Interviewer: The target is the ferredoxin subunit of bacterial biphenyl dioxygenase: MALLTVAHVSELSPGEARAVEVGGRAIALFRREEGWYAIDNTCPHRGCPLAEGEVEKFLVTCPCHGSQFDIRTGAVVMPPALAPVRPYRVVVQGEDVQIEVP

The starting minibinder is: PFEAFEILDQGTDTAEGRTLARVFRAFSRAVREGRIEGNRALGEEAVRELSAVGIDVAALVRELREYSEITRARPFLSRLFRLSADLLDSVLAQ

The two are predicted to dock like this:
Amino acid sequence: MALLTVAHVSELSPGEARAVEVGGRAIALFRREEGWYAIDNTCPHRGCPLAEGEVEKFLVTCPCHGSQFDIRTGAVVMPPALAPVRPYRVVVQGEDVQIEVP
Amino acid sequence: PFEAFEILDQGTDTAEGRTLARVFRAFSRAVREGRIEGNRALGEEAVRELSAVGIDVAALVRELREYSEITRARPFLSRLFRLSADLLDSVLAQ
């Protein structure tokens, strides 16, 4: 596992999300008032980008067909997606936002 | 056998897709909040809305029970499908 810097804290405000590529993976990075969260960016249903989805509390809604995932755990909570997405640990060190990848 | 998921694939372009997505979203929220079991008002509204757009609710119940079994490795989804089927079925039995 390696911590890789993917952004500076000033690059996203609370409520914003961004797709990042790190360690060969497309990852959706979310900034919330409560902290930072990261999951695979690719919806397992049809591959739509989760970073472009709307977030309510901790549930991101895939923009294509409305699947929902908990951004803290990657758990799928609303079909048509039937599989979870991988969650990633996010660490903020100073102004660096880092994602832990295998 | 997975007609409900074909309807969801239509997204917001059809009344069926919008209605089914809304019902599943409401059921998912109710499951997360621990208020789906015995919630007749939620079930009655869902049956009314689904029937109004031509969705065969009895067929949907059968599909949801099949999906509950298929998704056993996904505990929340499996519970969502089972509890949704139970609620809808309880309303249809009246």

Designer: Every structure and binding effect discussed here is predicted rather than measured.

Interviewer: If we introduce F to Y at binder position 24, should we expect improvement?

Designer: No, expect a decline. F24, on helix 2, rests against target M78 and P79. With tyrosine, the binder cannot be placed reliably, perhaps because the hydroxyl suits that nonpolar patch poorly.

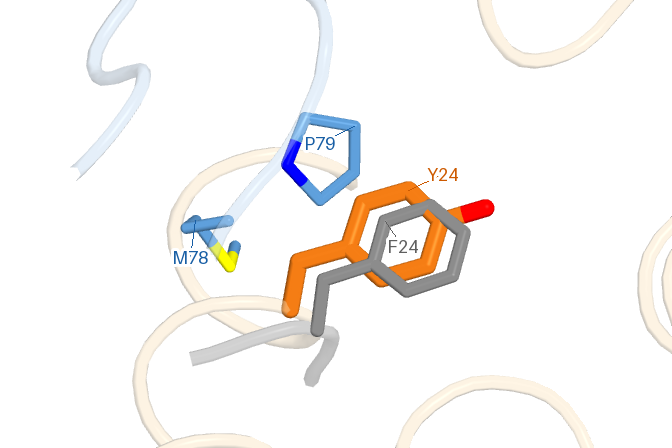
F to Y at position 24, with the old side chain gray, the new one orange, and target M78 and P79 blue. In every panel, a dashed line is a polar contact in that particular model; the text follows the consensus of the predictions, so the two can differ.

Interviewer: How does binding shift, if at all, with L to H at position 8?

Designer: The prediction shifts downward. L8, on helix 1, lies against target P79 and P80, while histidine leaves the binding arrangement uncertain. Those proline rings may prefer an aliphatic partner.

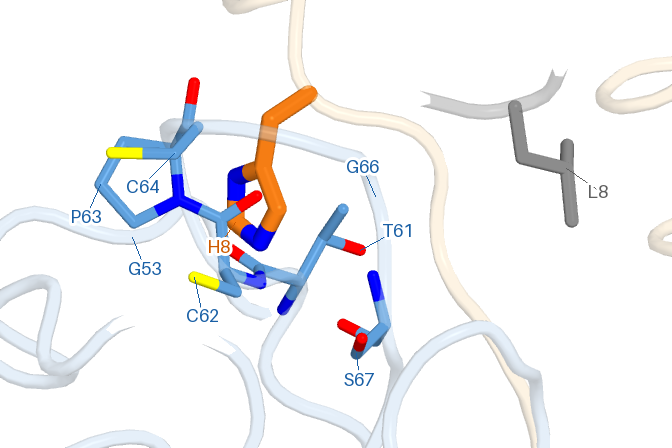
L to H at position 8, overlaid on the parent's pose, with target residues including T61, C62, P63 and C64.

Interviewer: Does R to W at position 74 damage binding?

Designer: It doesn't; predicted binding improves, and this becomes the parent sequence. In this binder loop, arginine touches target P84. Tryptophan keeps that contact, reaches target A83 and hydrogen-bonds to the target's L82 backbone, though which difference matters is unclear.

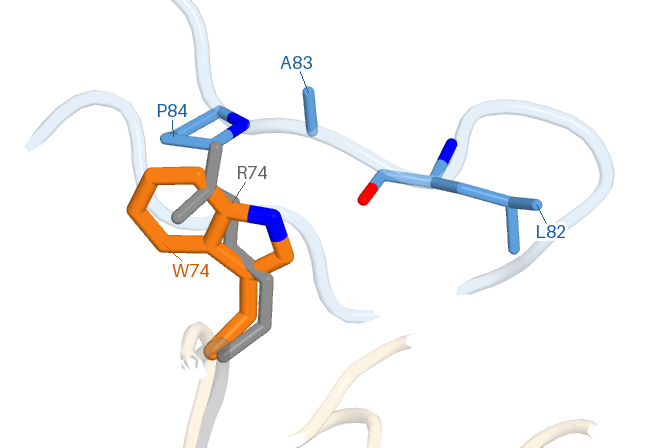
R to W at position 74, with target L82, A83 and P84.

Interviewer: Should we expect a gain from L to A at position 77?

Designer: No, expect a steep decline. L77, on helix 5, nestles against target V76 and L82. Alanine gives no dependable pose and is probably too short to fill that hydrophobic space.

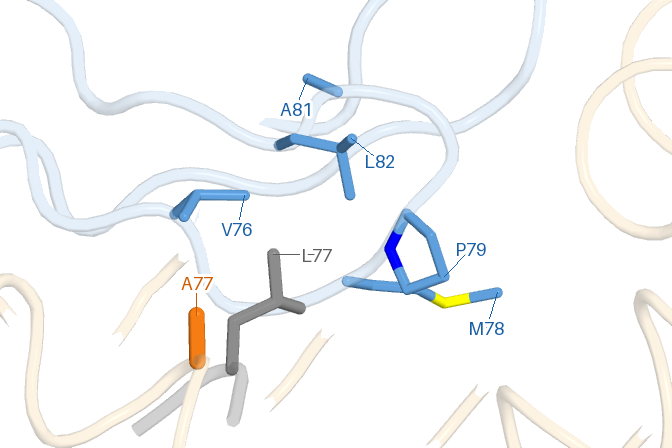
L to A at position 77, with target V76, P79 and L82.

Interviewer: How does binding respond to F to L at position 5?

Designer: It shifts upward in the prediction, so the edit stays. Both residues meet target P80 and L82 from helix 1, and binder D9 gains a hydrogen bond to target H65. The smaller leucine may let the helix settle more comfortably.

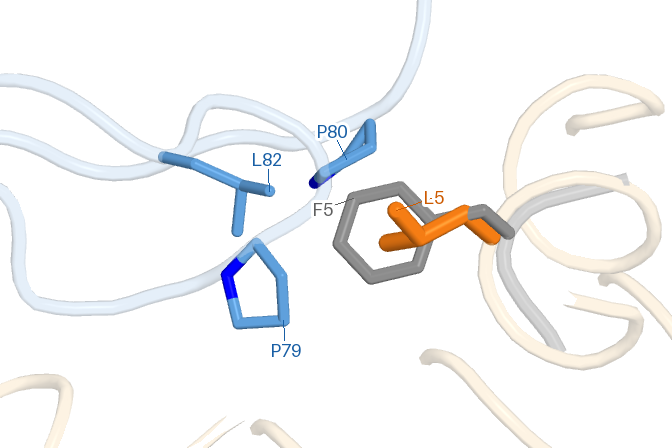
F to L at position 5, with target P79, P80 and L82.

Interviewer: On this parent sequence, does F to Y at position 24 hurt?

Designer: It does; predicted binding suffers badly. Phenylalanine still covers target M78 and P79, and tyrosine again leaves the pose unresolved. Burying a hydroxyl without a hydrogen-bond partner is costly, which could explain both trials.

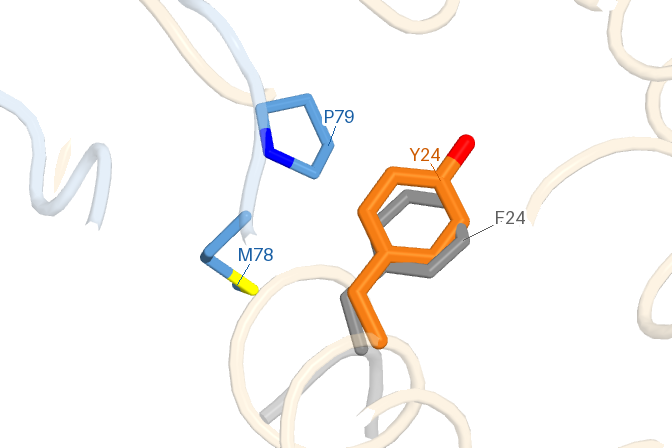
F to Y at position 24 in the updated parent sequence, with target M78 and P79.

Interviewer: Would W to Q at position 74 improve the binder?

Designer: Yes, improvement is expected, and glutamine is carried forward. It retains only the contact with target P84. Meanwhile, binder D9 settles against target H45 but loses a hydrogen bond to target H65. These contacts don't readily explain the gain.

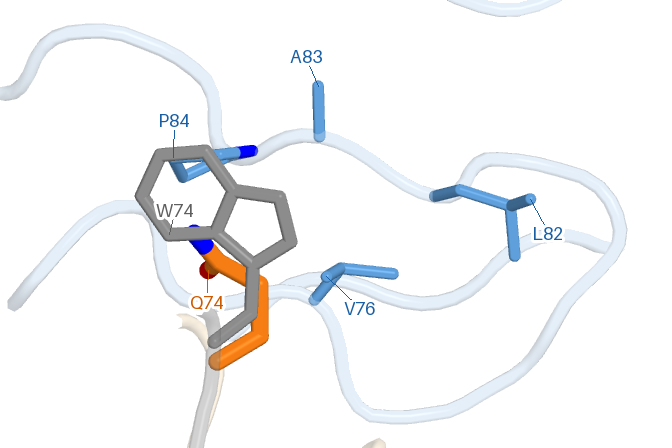
W to Q at position 74, with target L82, A83 and P84.

Interviewer: Does binding shift with Q to M at position 74?

Designer: It is predicted to fall, so glutamine stays. Methionine leaves target P84 for L82 and A83, and binder D9 stops leaning on target H45. Either loss may contribute.

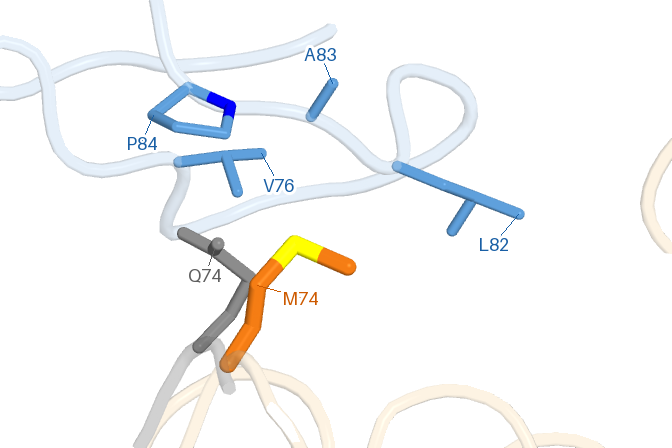
Q to M at position 74, with target L82, A83 and P84.

Interviewer: Assess whether D to Q at position 9 damages binding.

Designer: It doesn't; predicted binding is stable, and the parent sequence stands. D9, on helix 1, forms a salt bridge with target R46. Glutamine substitutes a hydrogen bond and keeps those to target H45 and H65, suggesting the charge is dispensable.

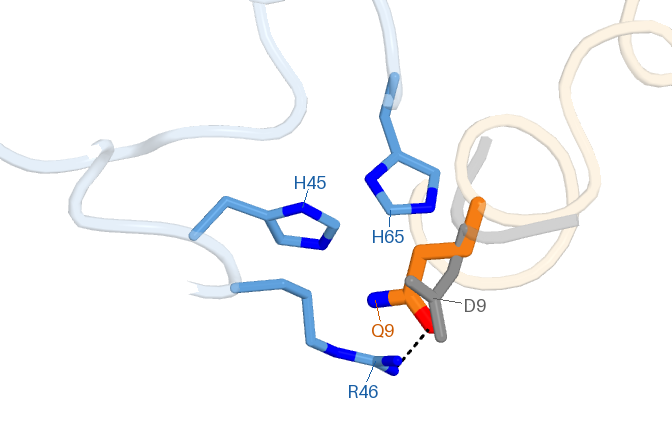
D to Q at position 9, with target H45, R46 and H65.

Interviewer: If we introduce A to Q at position 21, should the binder improve?

Designer: Yes, expect improvement, and the edit joins the parent sequence. Alanine, on helix 2, only grazes target M78. Glutamine lies against it and hydrogen-bonds to the target's H65 backbone, so the amide's reach probably helps.

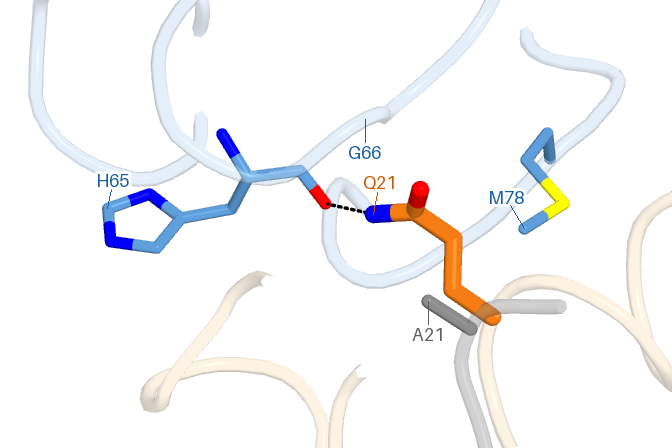
A to Q at position 21, with target H65, G66 and M78.

Interviewer: What shift, if any, comes with F to M at position 24?

Designer: An upward one is predicted, and methionine is kept. It holds target M78 but lets go of P79, while binder Q21 loses its own contact with target M78. A flexible nonpolar chain may fit better, though the contacts alone don't show why.

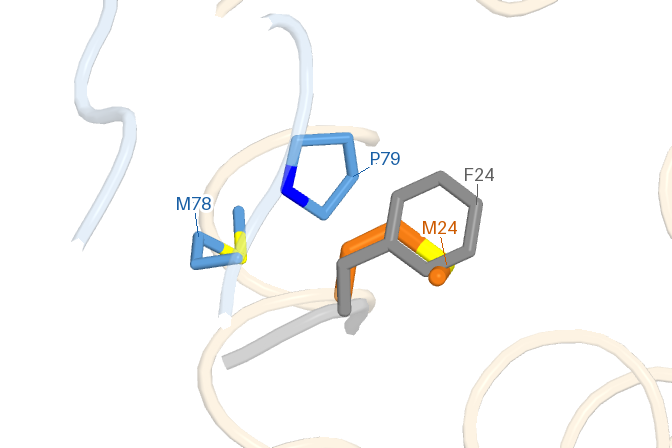
F to M at position 24, with target M78 and P79.

Interviewer: Does L to Y at position 8 harm binding?

Designer: It does; modelled binding drops sharply. Tyrosine still meets target P79 and P80, but binder L5 loses target P80, and binder D9 loses its backbone hydrogen bond with target H65. The bulky ring may displace its neighbours on helix 1.

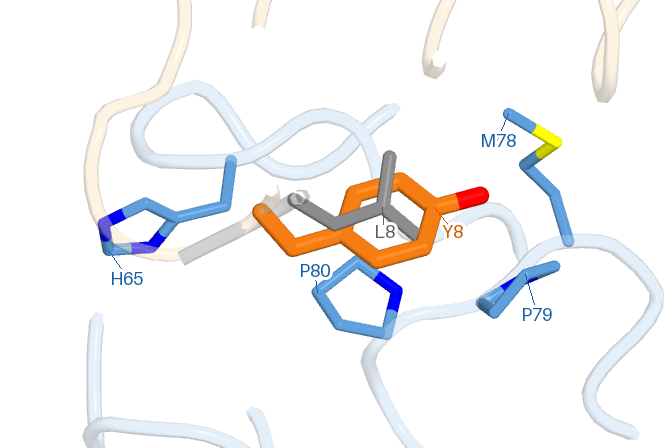
L to Y at position 8, with target H65, P79 and P80.

Interviewer: Should we expect M to R at position 24 to help?

Designer: No, expect a large decline. Methionine sits against target M78, whereas arginine yields no trustworthy placement. A charge is probably hard to accommodate on this hydrophobic surface.

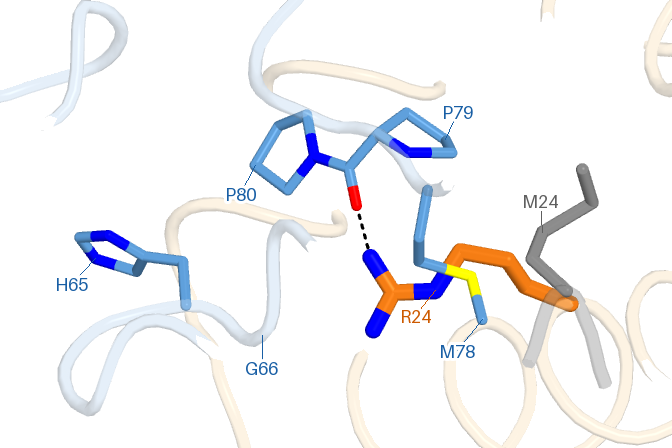
M to R at position 24, with target M78, P79 and P80.

Interviewer: How does binding move, if at all, with R to D at position 32?

Designer: The prediction moves downward. R32, on helix 2, rests on target L59, while aspartate makes no lasting contact. Arginine's long hydrocarbon stem may be what matters, although the edit also reverses the charge.

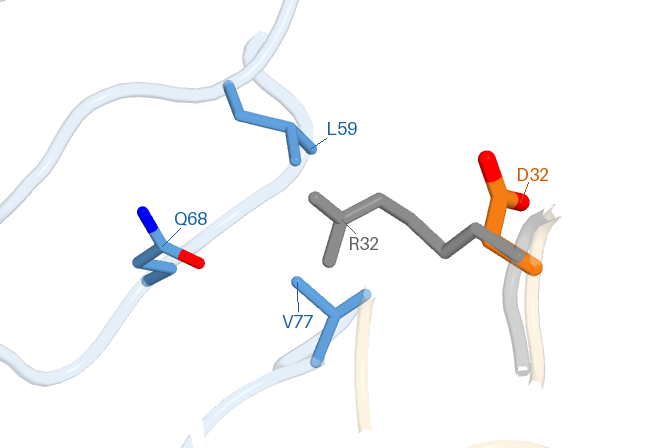
R to D at position 32, with target L59, Q68 and V77.

Interviewer: Assess whether I to A at position 70 weakens binding.

Designer: It doesn't; computed binding holds steady. Neither residue engages the target consistently from this spot on helix 4, which likely explains the tolerance. Isoleucine stays.

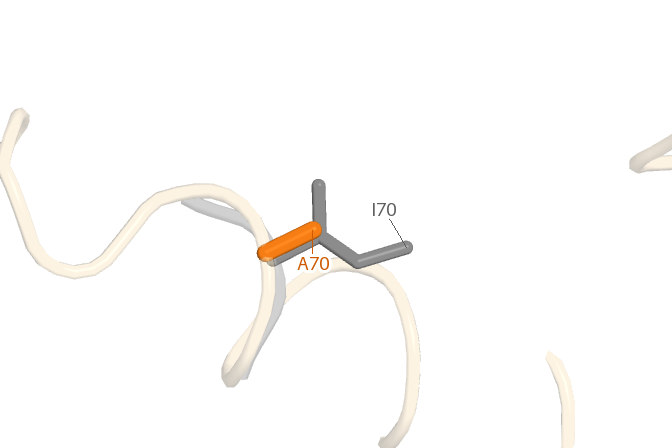
I to A at position 70, with no target residue near enough to draw.

Interviewer: Would D to E at position 9 bring an improvement?

Designer: No, expect no meaningful change, so aspartate remains. Glutamate preserves the hydrogen bond to target H45 and the salt bridge with target R46. That seems sufficient, even without the backbone hydrogen bond to target H65.

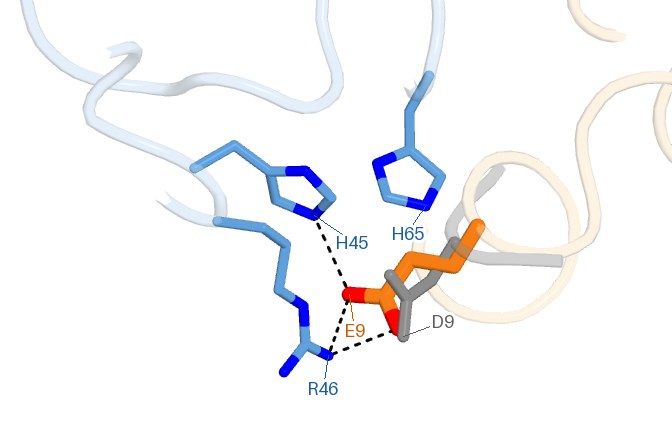
D to E at position 9, with target H45, R46 and H65.

Interviewer: Is there a shift with Q to Y at position 74?

Designer: Essentially none is predicted, and glutamine stays. Tyrosine keeps target P84 and adds L82 and A83, while binder D9 gains a hydrogen bond to target H65. Broader contact need not improve a design.

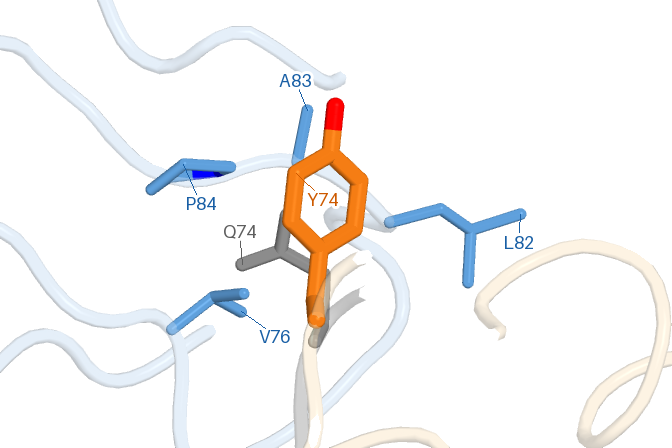
Q to Y at position 74, with target L82, A83 and P84.

Interviewer: Does L to M at position 77 damage binding?

Designer: It doesn't; predicted binding is about level, and leucine is retained. Methionine keeps target V76 and trades target L82 for V77, M78 and P79, while binder D9 loses its hydrogen bond to target H45. Either sizeable hydrophobic residue appears to serve.

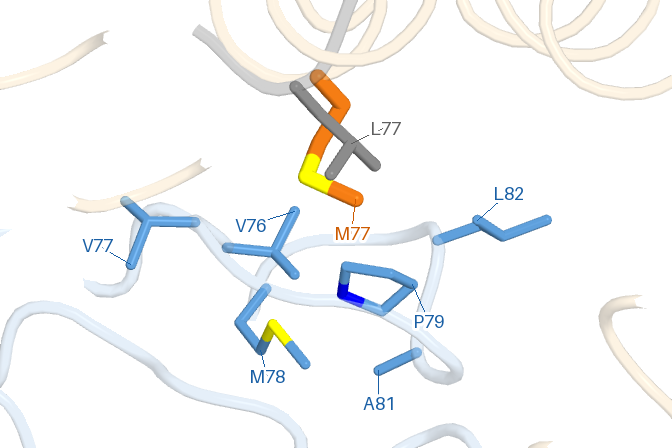
L to M at position 77, with target V76, V77, M78, P79 and L82.

Interviewer: Which design is best overall?

Designer: The one carrying F to L at position 5, A to Q at position 21, F to M at position 24 and R to Q at position 74. It is predicted to bind far better than the start, with a confidently modelled interface: PFEALEILDQGTDTAEGRTLQRVMRAFSRAVREGRIEGNRALGEEAVRELSAVGIDVAALVRELREYSEITRAQPFLSRLFRLSADLLDSVLAQ

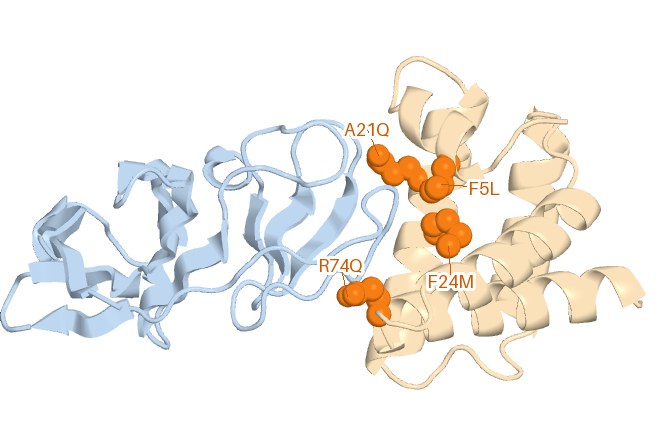
The final complex, with the target pale blue, the binder pale orange and side chains that differ from the start as orange spheres.

Interviewer: What does this target want from a binder?

Designer: The predictions favor well-fitted nonpolar side chains along the target's V76 to L82 stretch. On the binder, that means leucine at 5 and 8, methionine at 24, and leucine or methionine at 77. Binder F76 and F81 also cover this stretch, though no trial varies them.

Around that core, they favor binder Q21 reaching the target's H65 backbone, an acid or amide at 9 facing target H45 and R46, arginine at 32 against target L59, and glutamine or tyrosine at 74 touching target P84.

They disfavor histidine or tyrosine at binder position 8, tyrosine or arginine at 24, aspartate at 32, methionine at 74 and alanine at 77.